# Mutating a minibinder against Taylorella glutaredoxin

The target, glutaredoxin from Taylorella: MAQITMYCKTTCPYCIKAEKLLRDKGVNDIEKIKIETNPEAKAEMISRSGGRTTVPQIFINGEHIGGCDDLIKLNAEGGLDAKLAAESAGADVGSGASSEAKGEGSGSCSGGEGGCCGSCGGKGSEN

The starting design, a 64-residue minibinder: SPLAQFSEEQREIVRKLDRLADEGDPEIIDDLRMNIRFYREEGQDELARLFRRIYRRARRRAAQ

Structure prediction before any mutation:
Amino acid sequence: MAQITMYCKTTCPYCIKAEKLLRDKGVNDIEKIKIETNPEAKAEMISRSGGRTTVPQIFINGEHIGGCDDLIKLNAEGGLDAKLAAESAGADVGSGASSEAKGEGSGSCSGGEGGCCGSCGGKGSEN
Amino acid sequence: SPLAQFSEEQREIVRKLDRLADEGDPEIIDDLRMNIRFYREEGQDELARLFRRIYRRARRRAAQ
Repeated sequence: MAQITMYCKTTCPYCIKAEKLLRDKGVNDIEKIKIETNPEAKAEMISRSGGRTTVPQIFINGEHIGGCDDLIKLNAEGGLDAKLAAESAGADVGSGASSEAKGEGSGSCSGGEGGCCGSCGGKGSEN
Repeated sequence: SPLAQFSEEQREIVRKLDRLADEGDPEIIDDLRMNIRFYREEGQDELARLFRRIYRRARRRAAQ
């Protein structure tokens, strides 16, 4: 079951919008932490979000999603449903272990001619 | 009807800021500006106008 935490403030309209989006997805159990009267909660929000000082800040299964705009973007891209269905699948998917694909081979492609790329226009103007 | 357009949470914010404005609390001016801007950008002009009316009253009381 997805665990959702949202740091919020009573008079903030962005918090209302974010909560409505989650409720429209069928979420009923949101841990709302109000920071306007709790400095310890505000400090916790800042620490967990890597320095964000504004509300809302939304966490799903411990993962920092961001604020209202970030939630909306995640939803528009179709990723929110996946995160709400995932329940502590925090192991980065051991199944996607194609990591050792031969990336090391010629990774150091050509240097020389200016931006990696094609052969370029190697001449003084590099762009 | 205007009330039918607003969610209960939006109505709660309106009531809270309206009461604080009536009490002359100067600290809500920035909250009112934020709500006006947010709802104008969302296209909810009626709600933005409601917050603007509260904002004007709060400013008048703060100027006394």

The site lay around the target's Cys12-Pro13-Tyr14-Cys15 motif, where a loop carrying Thr10 and Thr11 led into a helix. Binder helix 1 rested against both threonines and target Ile16, while binder helix 2 covered target Pro13 and Tyr14. Around these contacts, binder Glu9, Asp31 and Glu42 formed salt bridges with target Arg23, Lys9 and Lys17, respectively.

Each round mutated the running best and was compared with it. All structures and binding outcomes were computed, and none was measured.

## Round 1: N35F

N35F underperformed the starting design in silico and was dropped. Binder Asn35, on helix 2, had hydrogen-bonded to the backbone of target Thr11 and rested against Pro13. Phenylalanine's bulky side chain cannot make that bond, which may have mattered here, but the variant could not be placed reliably on the target.

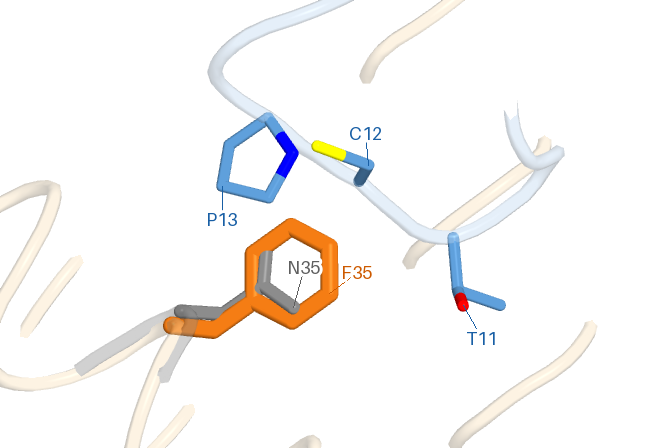
N35F laid onto the earlier pose, with the old side chain gray, the new one orange, and target Thr11, Cys12 and Pro13 blue. Each close-up shows one of several predicted models, with close polar atoms joined by dashes; a bond that most other predictions lack is treated as absent in the text.

## Round 2: K16A and M34Q

K16A with M34Q strengthened predicted binding, and both entered the running best. On binder helix 1, Lys16 had lain against target Thr10 and Thr11, which the short alanine only grazed. On helix 2, Gln34 kept methionine's contacts with target Pro13 and Tyr14. Removing a positive charge near a lysine-rich target may have helped, as may the polar amide, but neither mutation was tested alone.

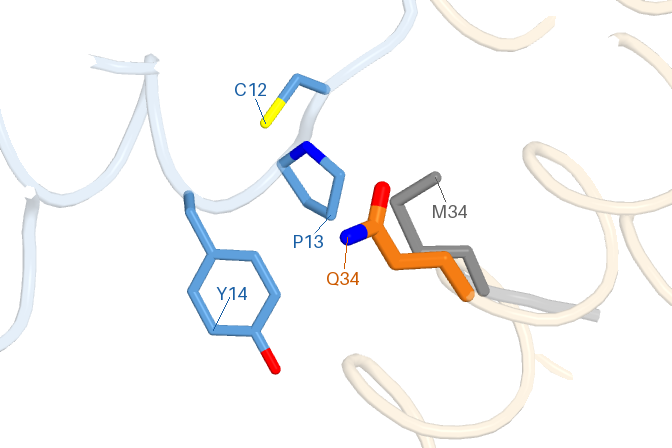
M34Q beside target Cys12, Pro13 and Tyr14.

## Round 3: L17F, N35F and L50V

Predicted binding was far weaker with L17F, N35F and L50V, so none was kept. Binder Leu17 and Asn35 had both met target Thr11, whereas Leu50, on helix 3, had no lasting target contact. No dependable pose emerged. The new rings may have fitted poorly, or valine, a weaker helix former, may have unsettled the binder's fold.

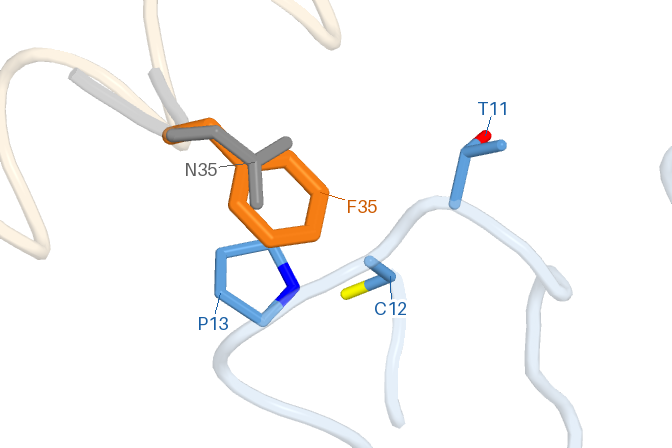
N35F with target Thr11, Cys12 and Pro13.

## Round 4: F38M

F38M underperformed by a wide margin in silico and was discarded. Binder Phe38, on helix 2, had touched target Pro13, Tyr14 and Lys17, and methionine reached the same residues. The contacts alone therefore did not explain the loss, though a flexible chain plausibly covered this surface less well than a flat, rigid ring.

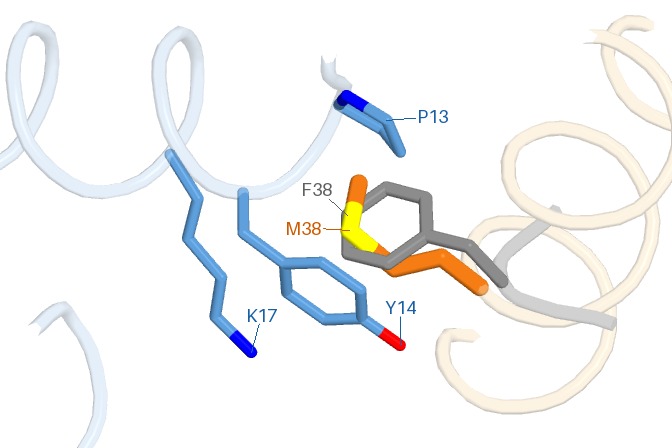
F38M near target Pro13, Tyr14 and Lys17.

## Round 5: I13Q, A16Y and N35F

Together, I13Q, A16Y and N35F gave much weaker predicted binding, and the running best stood. Binder Ile13 had supplied a nonpolar surface for target Thr11 and Ile16, and binder Ala16 had just reached the target's threonines. The variant made the first polar and the second bulky while removing the hydrogen bond from binder Asn35. Its placement was uncertain, and the effects could not be separated.

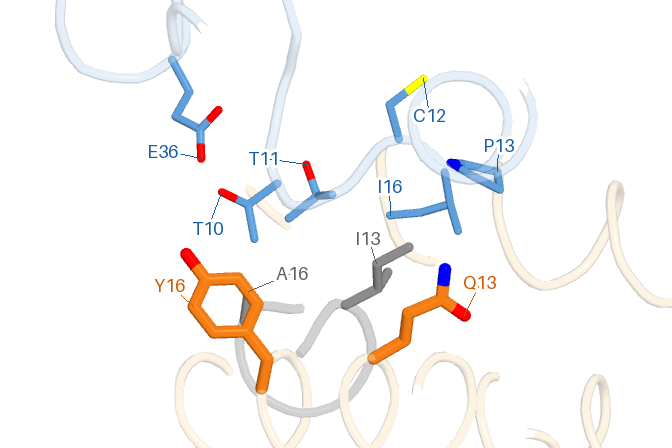
I13Q and A16Y with target Thr10, Thr11, Cys12, Pro13, Ile16 and Glu36.

## Round 6: D31N and F38V

The pair D31N and F38V greatly underperformed in silico and was set aside. Binder Asp31, on helix 2, had made a salt bridge with target Lys9 and a hydrogen bond with Thr11. Asparagine lacked the charge for that bridge, and valine lacked the reach of binder Phe38 across target Pro13, Tyr14 and Lys17. Either loss might explain why no clear binding mode was found.

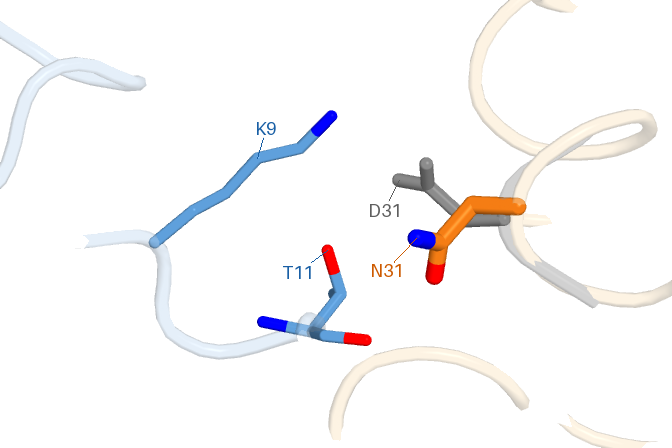
D31N laid onto the earlier pose beside target Lys9 and Thr11.

## Round 7: A4D, L17F and N35F

The variant carrying A4D, L17F and N35F outperformed the running best in silico and replaced it. Binder Phe17 kept leucine's contact with target Thr11. Binder Phe35 gave up the backbone hydrogen bond and instead lay across target Thr11, Cys12, Pro13 and Ile16, a largely nonpolar patch suited to a ring. Asp4, in a binder loop, made no persistent target contact, like the alanine before it.

The binder also shifted on the target. Its Glu9 and Glu12 gained salt bridges with target Lys32 and Lys34, respectively, and its Asp31 came against target Pro13. Binder Glu9 and Ile13 left target Ile16, and Ile13 also left target Thr11.

Round 3 had introduced the same two phenylalanines with the opposite result, so the rings alone could not take the credit. Adding Asp4 or retaining Leu50 in the binder apparently mattered, for reasons the contacts did not reveal.

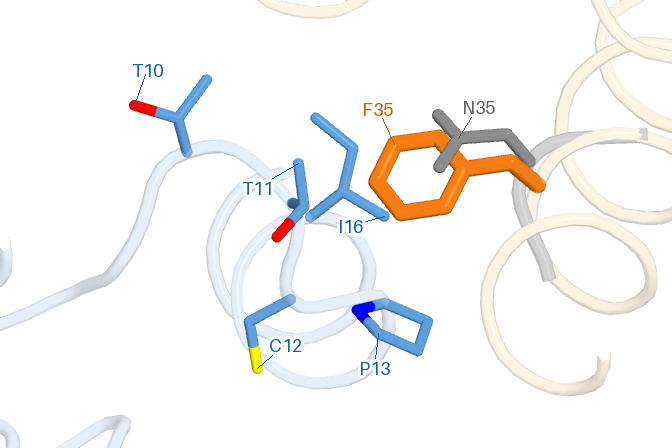
N35F, with the old binder laid onto the new pose, beside target Thr10, Thr11, Cys12, Pro13 and Ile16.

## Round 8: F51L

Predicted binding grew stronger with F51L, which was carried forward. Neither side chain at this position on binder helix 3 touched the target consistently, but binder Tyr39 gained a contact with target Ile16. The benefit was probably indirect, perhaps because the smaller leucine let the binder's helices settle differently.

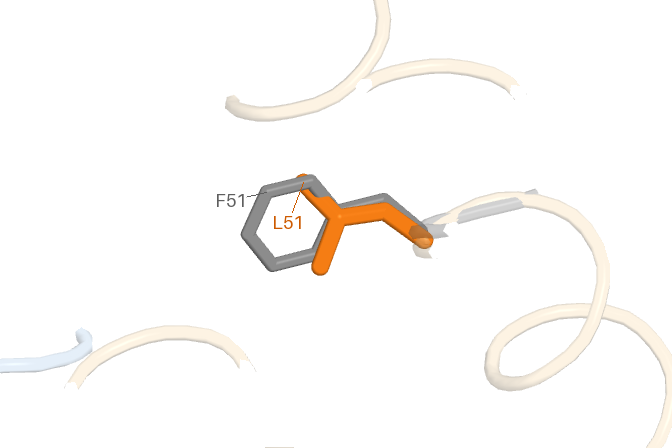
F51L, with the old binder laid onto the new pose and no target residue near enough to draw.

## Round 9: D31I

D31I weakened predicted binding sharply and was rejected. In the shifted pose, binder Asp31 rested against target Pro13 without its earlier salt bridge. A nonpolar residue might seem a natural partner for proline, yet the isoleucine variant had no convincing pose. Its branched shape or the lost negative charge may have been responsible.

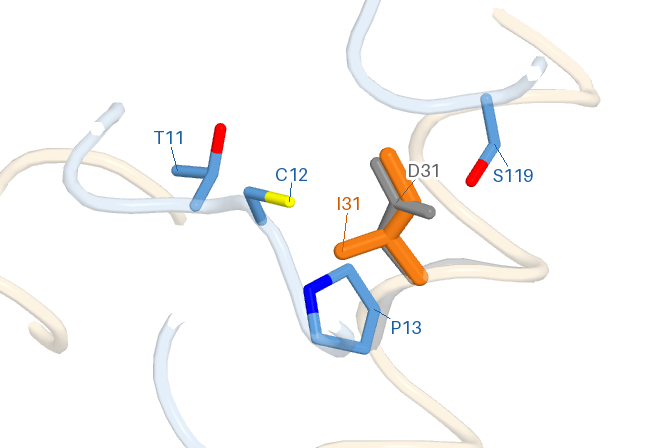
D31I laid onto the earlier pose near target Thr11, Cys12, Pro13 and Ser119.

## Round 10: E12Q and F38A

With E12Q and F38A, the design fell far behind in silico, and neither mutation was retained. Binder Glu12 had paired with target Lys34, while binder Phe38 by now lay against target Ile16 and Lys20. Neutralizing one and truncating the other presumably cost both a salt bridge and nonpolar packing, although the resulting complex was too uncertain to inspect.

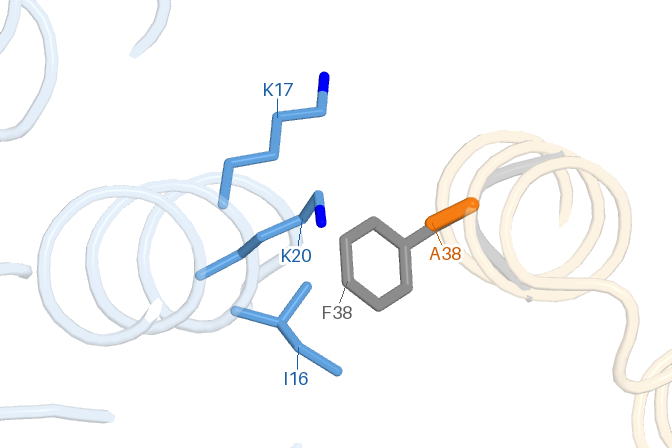
F38A laid onto the earlier pose with target Ile16, Lys17 and Lys20.

## Round 11: E42N

E42N gave far weaker predicted binding and was dropped. Binder Glu42, on helix 2, had lain alongside target Lys20 and formed a salt bridge with it. With the shorter, uncharged asparagine, the binder found no reliable placement, suggesting that glutamate's charge, reach or both helped anchor this end of the helix.

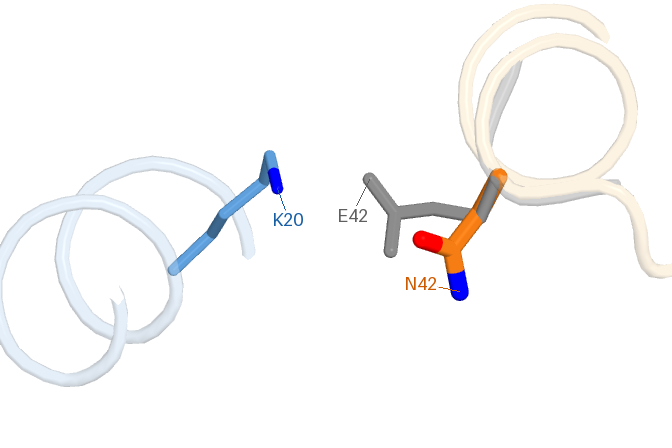
E42N laid onto the earlier pose beside target Lys20.

## Round 12: E9D, F17A and E42V

Combining E9D, F17A and E42V produced a design that heavily underperformed in silico, leaving the running best unchanged. Binder Glu9 had bridged to target Lys32 despite the like charge of target Glu19 nearby. Aspartate kept the charge but shortened the reach, alanine removed the ring from target Thr11, and valine could not pair with target Lys20. No pose was trustworthy, and round 11 suggested that losing binder Glu42 could alone have been costly.

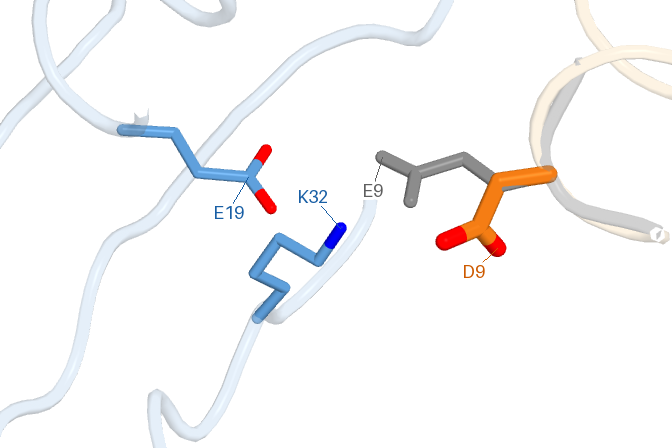
E9D laid onto the earlier pose near target Glu19 and Lys32.

## Round 13: L20D

Predicted binding fell steeply with L20D, which was not kept. Binder Leu20, on helix 1, had only brushed target Thr11, and aspartate made no lasting contact. Elsewhere, binder Gln34 lost a hydrogen bond to target Lys17, and binder Tyr39 parted from target Ile16. These losses on helix 2 suggested that leucine had supported the binder's own packing in a way a charged residue could not.

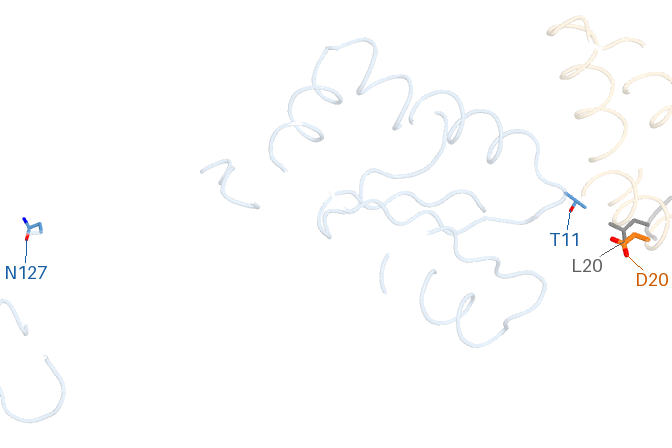
L20D with target Thr11 and Asn127.

## Round 14: F38L

F38L markedly underperformed the running best in silico and was discarded. Where binder Phe38 had leaned on target Ile16 and Lys20, leucine merely skimmed target Pro13. The links from binder Gln34 to target Lys17 and from binder Tyr39 to target Ile16 disappeared again. As with methionine in the earlier pose, nonpolar character seemed insufficient without the ring's size and shape.

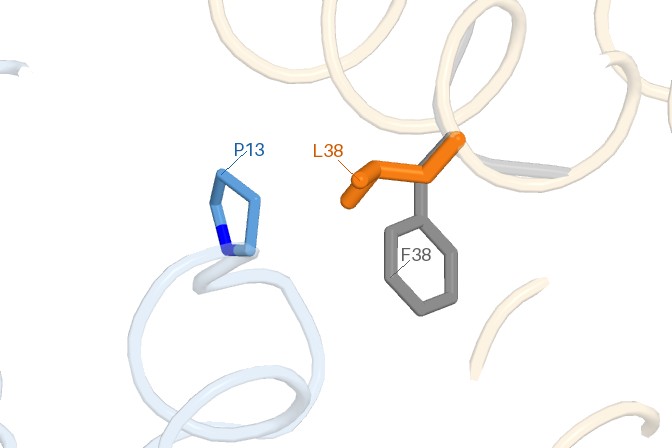
F38L, with the old binder laid onto the new pose, beside target Pro13.

## Round 15: E27V and D31Q

E27V plus D31Q left predicted binding much weaker, and both were rejected. Binder Glu27, on helix 2, had no regular target partner, while binder Asp31 had touched target Pro13. The variant shed two negative charges and could not be positioned with confidence. Every replacement of Asp31 had removed its charge and fared poorly, hinting that the charge mattered, though only D31I was tested alone.

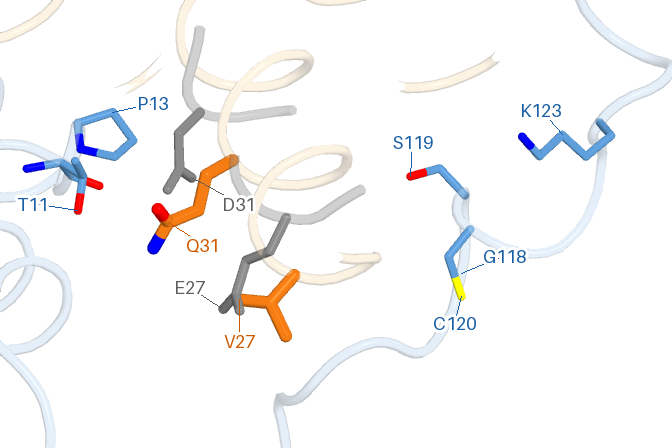
D31Q and E27V with target Thr11, Pro13, Gly118, Ser119, Cys120 and Lys123.

## Round 16: I13M and F17A

Far weaker predicted binding followed I13M and F17A, so the running best stayed. On binder helix 1, Ile13 had sat against target Thr10 and Phe17 against target Thr11. A more flexible chain and a missing ring may have loosened the hold on this loop, but the pose was unresolved. Both variants containing F17A had underperformed, though neither isolated it.

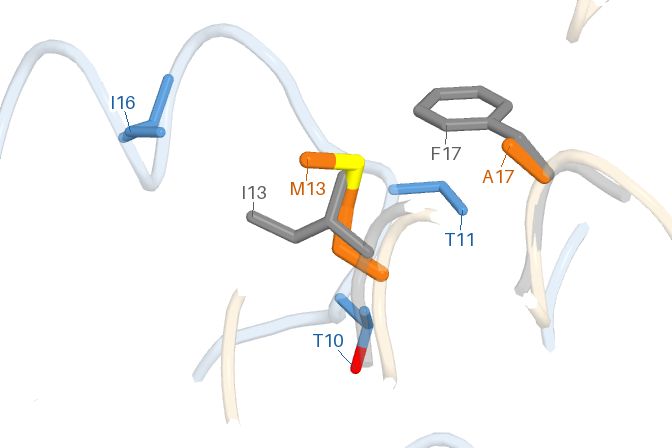
I13M and F17A laid onto the earlier pose near target Thr10, Thr11 and Ile16.

## The design with A4D, K16A, L17F, M34Q, N35F and F51L

The overall best was the design from round 8: SPLDQFSEEQREIVRAFDRLADEGDPEIIDDLRQFIRFYREEGQDELARLLRRIYRRARRRAAQ

It far outperformed the starting design in silico, and its interface was predicted with confidence.

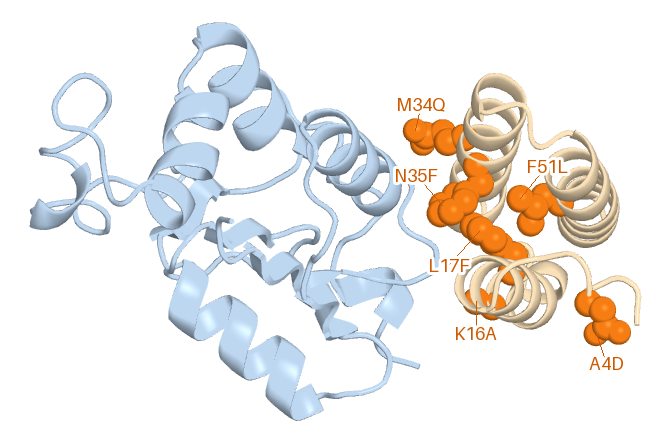
The whole final complex, with the target pale blue, the binder pale orange and the side chains that differ from the start as orange spheres.

## What the predictions favored against this target

The predictions favored an aromatic center on binder helix 2: Phe35 across target Thr11, Cys12, Pro13 and Ile16, Phe38 against target Ile16 and Lys20, and Tyr39 beside target Ile16. The case for a ring was clearest at binder position 38. Phe35 depended on context, entering the running best only alongside A4D, L17F and a shifted pose. On binder helix 1, nonpolar Ile13, small Ala16 and aromatic Phe17 covered target Thr10 and Thr11.

Around that center, the favored design offered long acidic side chains to the target's lysines. Binder Glu9, Glu12 and Glu42 met target Lys32, Lys34 and Lys20, respectively, with the most direct evidence for Glu42. Binder Gln34 added a hydrogen bond to target Lys17, and aspartate remained preferred at binder position 31, beside target Pro13. Leucine was favored at binder positions 20 and 51, probably for supporting the fold.

The binder changes to avoid, by these predictions, were replacing the ring at position 38, removing the acid at 31 or 42, and putting aspartate at 20. Cutting Phe17 back to alanine also looked unfavorable, although that evidence came only from combined mutations.